Client: The target is an antibiotic biosynthesis monooxygenase from Alphaproteobacteria: MSGLVITVDFTIKPGCMSAFRQLMDANAIASCRDEPGCRRFDVLVPADDADRIFLYEIYDDRAAFEAHLKSPHFIRFDRDSADLVLDKRVAQFTLACEGSRT

The starting antibody Fv is: VH: QVQLQQSGPRLVRPSQTLSLTCAISGDSVGSRYIYWSWIRQSPSRGLEWLGRTFYMWQWLNDYAVSVKSRITVNPDTSRNQFTLQLNSVTPEDTALYYCARAVLGDDLGSLYFDYWGQGTLVTVSS VL: QSALTQPASVSGSPGQSITISCTGTSSSGVYMDYVSWYQQHPDKAPKVLLYEVSKRLSGVSSRFSGSKSGNTASLTISGLQAEDQADYHCSSITSSYGPVFGGGTKLTVL

This is the structural model for those sequences.
Amino acid sequence: MSGLVITVDFTIKPGCMSAFRQLMDANAIASCRDEPGCRRFDVLVPADDADRIFLYEIYDDRAAFEAHLKSPHFIRFDRDSADLVLDKRVAQFTLACEGSRT
Amino acid sequence: QVQLQQSGPRLVRPSQTLSLTCAISGDSVGSRYIYWSWIRQSPSRGLEWLGRTFYMWQWLNDYAVSVKSRITVNPDTSRNQFTLQLNSVTPEDTALYYCARAVLGDDLGSLYFDYWGQGTLVTVSS
Amino acid sequence: QSALTQPASVSGSPGQSITISCTGTSSSGVYMDYVSWYQQHPDKAPKVLLYEVSKRLSGVSSRFSGSKSGNTASLTISGLQAEDQADYHCSSITSSYGPVFGGGTKLTVL
């Protein structure tokens, strides 16, 4: 089953990671709970950079990702975290193969 | 402060495309958390929300189910305006058309229309 | 068959209080906590009075108040004045976050 993968690489202002994580983790949980088209939403902590967060997200399709961007939990995250973020880089991929266990 | 000025033809023939423009002053069409909307009004249907455009990490649209197959709402950042296109019109599309700005309330699920254009009466007739 | 039902008309005399109702249908999925109210004079665009049931916009007279009970929101106009004669619309959000309007209520001041 094909899917849309979104990755986001955040650079967080020094001293703001705890506040950012609280907001981001809530967004990740709400995304999987409340969005039928959100298959996966992982919050990844880079091994060698305390001020960065990497997101790995899988959606059914582009319409599902657009629904995510319109959701109250995403809007809350985006508004409340705007002053905590130095940089954000978004990339999109087509899920070509999912190496899942049986 | 914020003002919305509408323009566009007042008479459209059946099967043609209705096109209207809403020019914005005192705000930007690309403002975050601001929703740029089209609403129409007729005696038989009252106020009817048609659709919107807005910017949330990318340009997004929402359209009412009743018109979803025929409607397009586009931003124009260079002219600070947004447009309505409604294809394949019939006399039932005759209405007073408004553009409006919608903003979030204190609850992020809440939304209200705080500034409206002057209205454009569009008649669909052969 | 609007998702929000309003009476077609109401009337009152100057100085009285009147109430206009806005009822969501159980099948519509309308969030009644998000009701907003608009006043529309003839040949004019609507003007927002209230949002989130009872929150008044800056510059709106305290004679306009809002409340909600169950699936019905109410706009109350106290000390009715001739200038209050207008159409009144309620609006809210459906479960898919799309706006809807009630059918509107014509207020006549006798």

Consultant: All structures and effects on binding here come from a computer model, not from measurement.

Client: Numbering each chain sequentially, with target residues unprefixed, what does H:L104→P + L:Y97→V do?

Consultant: The pair is predicted to bind far worse. H:L104 in CDR-H3 only grazes I75 and R79, while L:Y97 in CDR-L3 rests against P72. The variant cannot be placed reliably. Proline may distort its loop, or the tyrosine ring may be missed.

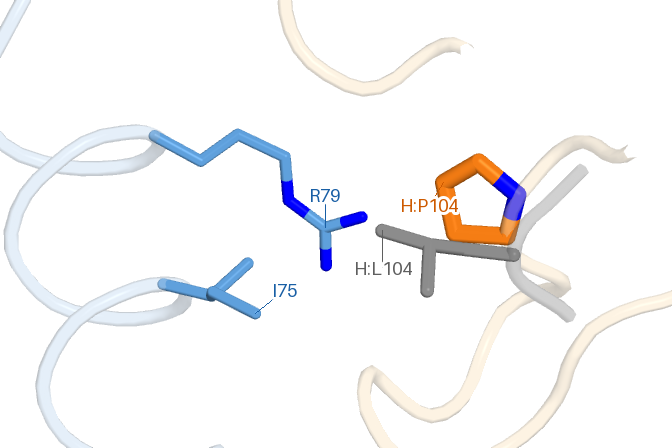
H:L104→P beside I75 and R79, with the old side chain gray, the new one orange and target residues blue. In every panel, a dashed line is a polar contact in that particular model; the discussion ignores those that don't recur across predictions.

Client: What about H:F54→L?

Consultant: It is a much poorer predicted binder, with no dependable pose. The CDR-H2 phenylalanine lies against K70, and its flat ring may support the lysine's hydrocarbon stem better than leucine can.

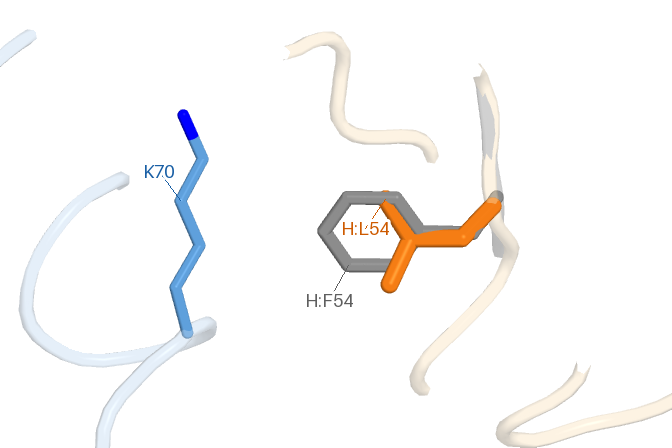
H:F54→L near K70, overlaid on the earlier pose.

Client: And H:Y35→T + H:W57→R?

Consultant: The modelled interface deteriorates sharply, and its geometry becomes uncertain. H:Y35 in CDR-H1 merely brushes I75, but H:W57 in CDR-H2 nestles among V8, L69, F74, K88 and V90 and hydrogen-bonds to D78. A charge in that largely nonpolar pocket could be costly, though this step isolates neither edit.

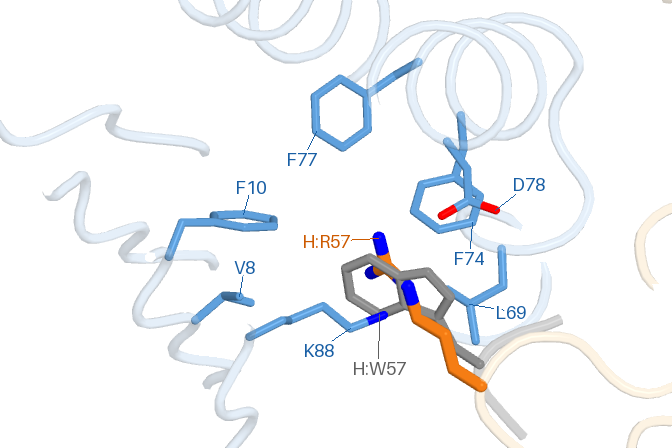
H:W57→R among V8, L69, F74, D78 and K88, overlaid on the earlier pose.

Client: How does H:W57→E fare?

Consultant: Predicted binding is about unchanged, so the start remains the best design so far. Glutamate keeps L69 and F74 but loses V8 and V90 and sits near the like-charged D78, while H:M56 slips off L69. A new salt bridge to K88 may offset these costs.

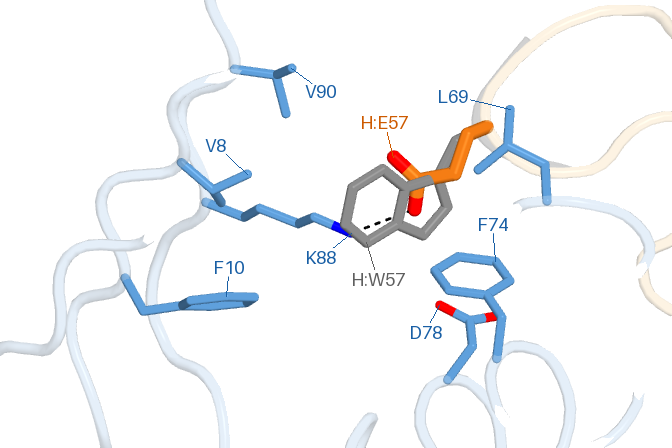
H:W57→E with L69, F74, D78 and K88.

Client: What happens with H:L60→H?

Consultant: By the model, it is far less likely to bind. This CDR-H2 leucine fits against E66, L69 and K70. The variant has no trustworthy pose, but polar histidine plausibly suits L69 and its neighbours' carbon stems poorly.

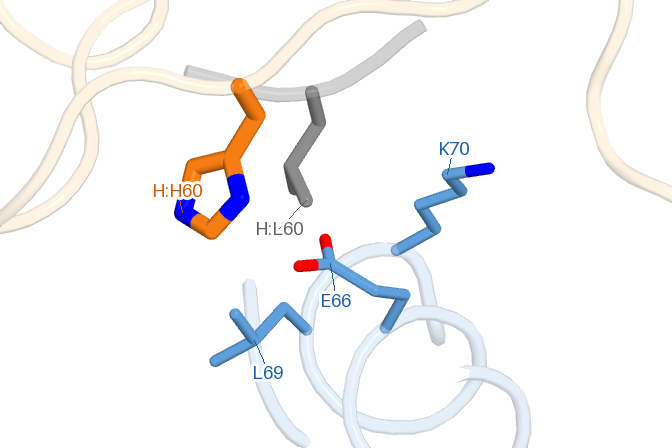
H:L60→H beside E66, L69 and K70.

Client: And L:T94→D?

Consultant: This is a better predicted binder and becomes the best design so far. Neither residue at this CDR-L3 position touches the target consistently, so the contacts don't explain the gain.

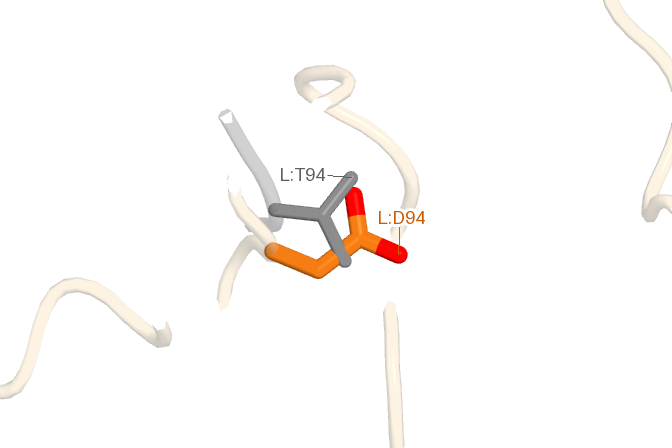
L:T94→D, with no target residue close enough to draw.

Client: With that carried forward, what does H:W57→V do?

Consultant: The modelled interaction gets much weaker, and no clear pose emerges. Tryptophan here reaches F10 as well as its earlier partners. Valine is probably too short for the pocket, and its side chain cannot hydrogen-bond to D78.

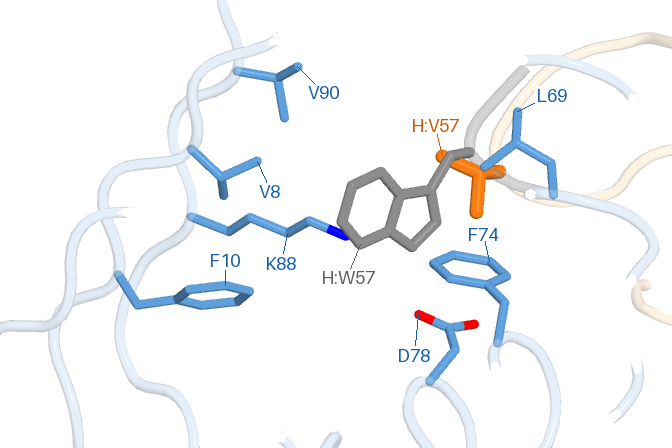
H:W57→V among V8, F10, L69, F74 and D78.

Client: What about H:Y35→L + H:M56→F?

Consultant: Together they are predicted to bind far worse, without a reliable placement. H:Y35 only skims I75, whereas H:M56 in CDR-H2 lies across L69, F74 and I75. A rigid ring may not fit where flexible methionine does, but losing the tyrosine could also matter.

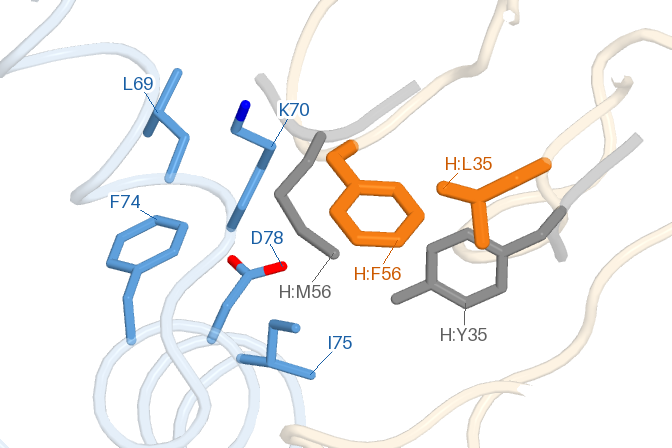
H:Y35→L + H:M56→F near L69, F74 and I75.

Client: And H:Q58→I?

Consultant: The modelled interface improves, making this the best design so far. The CDR-H2 glutamine touches L69, and isoleucine adds F65, although L:Y97 loses P72. A nonpolar side chain probably matches this hydrophobic helix surface better.

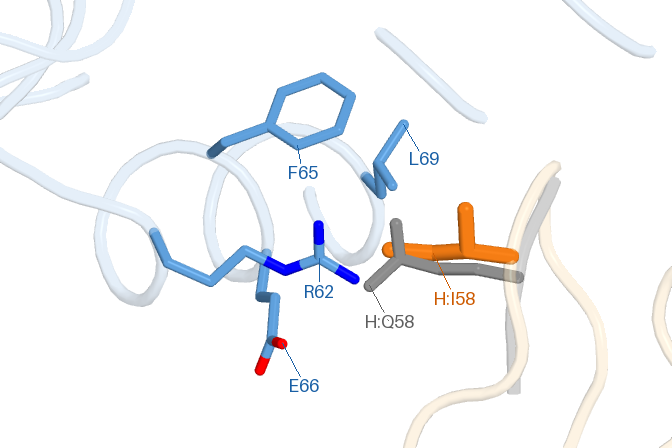
H:Q58→I beside R62, F65, E66 and L69.

Client: From there, how does H:L60→K do?

Consultant: It is a far poorer predicted binder, and its position is unresolved. Lysine could in principle pair with E66, but it also brings positive charge near K70. As with histidine, leucine's nonpolar fit against E66, L69 and K70 seems hard to replace.

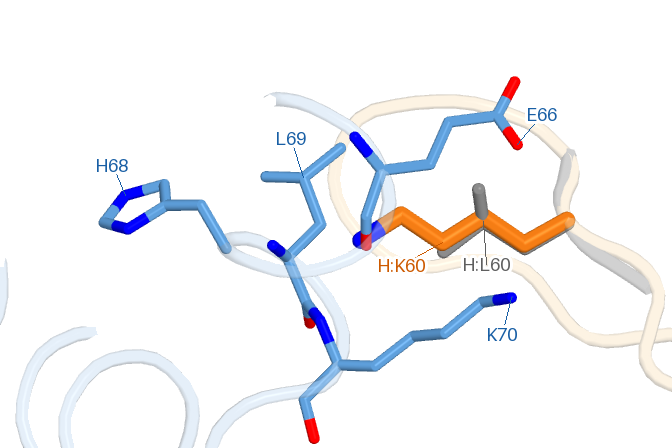
H:L60→K near E66, L69 and K70, overlaid on the earlier pose.

Client: What does H:W57→Y give?

Consultant: A much weaker modelled interaction. Tyrosine still meets F74 and hydrogen-bonds to D78, but gives up V8, F10, L69, K88 and V90. An aromatic ring alone apparently cannot stand in for the broader indole.

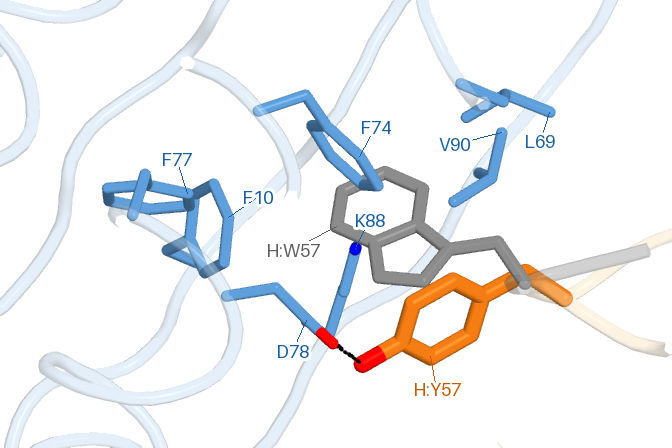
H:W57→Y among F10, L69, F74, D78 and K88.

Client: And H:R32→V + H:F54→T?

Consultant: The modelled interface deteriorates badly. H:R32 in CDR-H1, salt-bridged to D78 in the starting design, by now only grazes A82, and H:F54 leans on K70. Neither replacement holds a lasting contact. H:W57 gains packing against D78, but H:M56 loses L69 and F74, and H:Y33 loses its hydrogen bond to the R79 backbone. Given H:F54→L, the missing ring is a plausible cause, though the edits aren't separated.

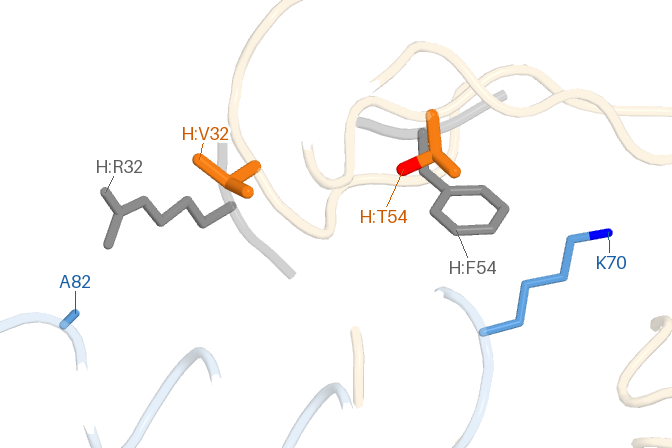
H:R32→V + H:F54→T with K70 and A82.

Client: How about H:W57→Q?

Consultant: It is predicted to bind worse. Glutamine retains L69 and F74 and hydrogen-bonds to K88, but loses V8, F10, V90 and the bond to D78. H:M56 comes off L69, while L:Y97 regains P72. The link to K88 may compensate less fully than glutamate's salt bridge.

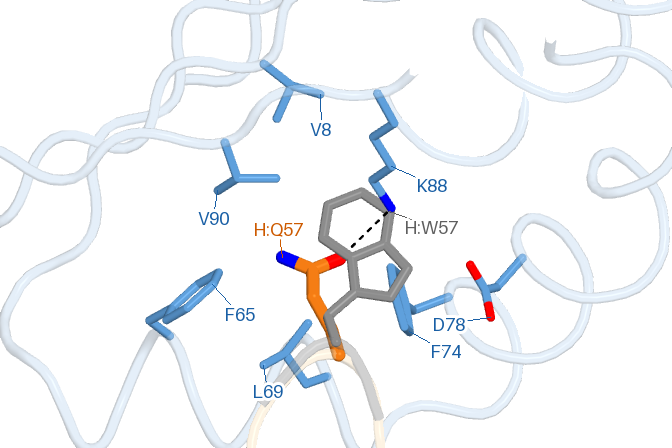
H:W57→Q among V8, L69, F74, D78 and K88.

Client: What does H:L108→V + L:G98→L do?

Consultant: The modelled interaction gets stronger, and both edits are kept. In CDR-H3, H:L108 contacts I75, R76 and R79; valine trades R79 for P72, and L:Y97 returns to P72 too. L:98 in CDR-L3 has no persistent contact before or after. A snugger fit around P72 may help, but neither edit can take sole credit.

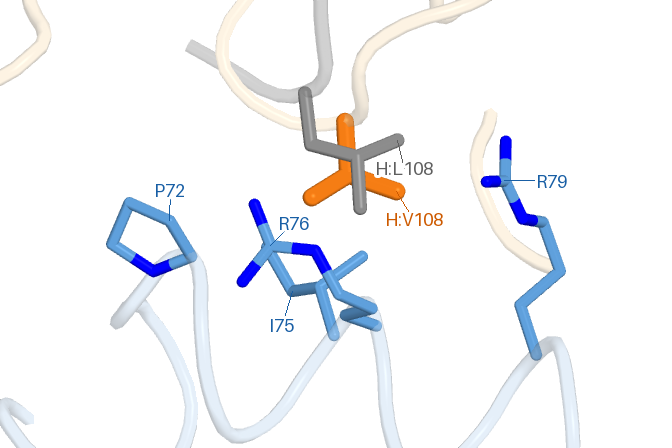
H:L108→V beside P72, I75, R76 and R79.

Client: And H:W57→R + H:V108→P?

Consultant: That variant is less likely to bind, by the model. Arginine keeps L69, F74 and K88 and forms a salt bridge with D78, but loses V8, F10 and V90 and approaches K88's positive charge. Proline exchanges P72 for R79, and H:Y33 loses its bond to the R79 backbone. Either edit could contribute.

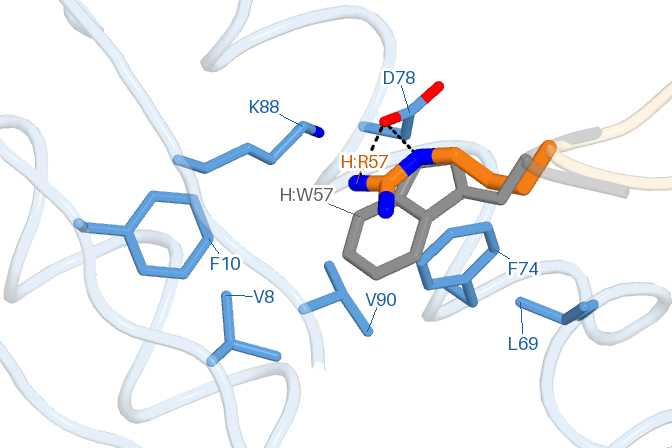
H:W57→R among V8, F10, L69, F74, D78 and K88.

Client: Which design comes out best overall?

Consultant: The one carrying H:Q58→I + H:L108→V + L:T94→D + L:G98→L. It is predicted to bind far better than the start, with a confidently modelled interface: VH: QVQLQQSGPRLVRPSQTLSLTCAISGDSVGSRYIYWSWIRQSPSRGLEWLGRTFYMWIWLNDYAVSVKSRITVNPDTSRNQFTLQLNSVTPEDTALYYCARAVLGDDVGSLYFDYWGQGTLVTVSS VL: QSALTQPASVSGSPGQSITISCTGTSSSGVYMDYVSWYQQHPDKAPKVLLYEVSKRLSGVSSRFSGSKSGNTASLTISGLQAEDQADYHCSSIDSSYLPVFGGGTKLTVL

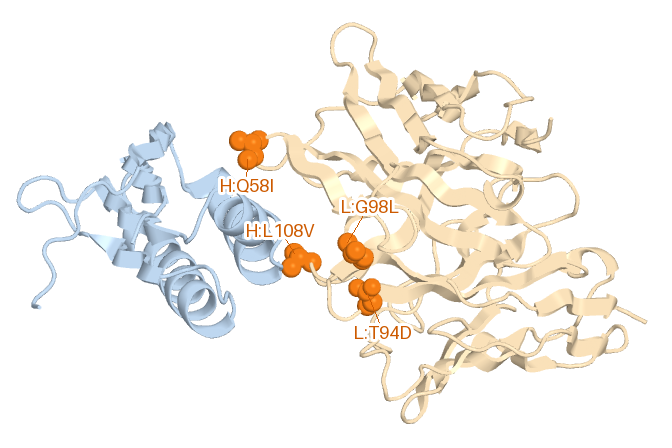
The final complex, with the target pale blue, the binder pale orange and side chains that differ from the start as orange spheres.

Client: So what does this target want from a binder?

Consultant: The predictions favor a largely hydrophobic CDR-H2. Tryptophan at H:57 spans the pocket from V8 and F10 to F74 while bonding to D78. Around it, H:M56, H:I58 and H:L60 cover L69, and aromatic H:F54 supports K70. Valine at H:108 and tyrosine at L:97 meet P72.

Polar contacts complete the modelled interface, though no edit tests them: H:Y33 with D78 and R79, the H:N61 backbone and acidic H:D62 with K70, and H:D107 with R76. Aspartate at L:94 is favored without a steady contact.

The predictions argue against histidine or lysine at H:60, removing the ring at H:54, and most replacements of H:W57, where of those tried only glutamate holds level.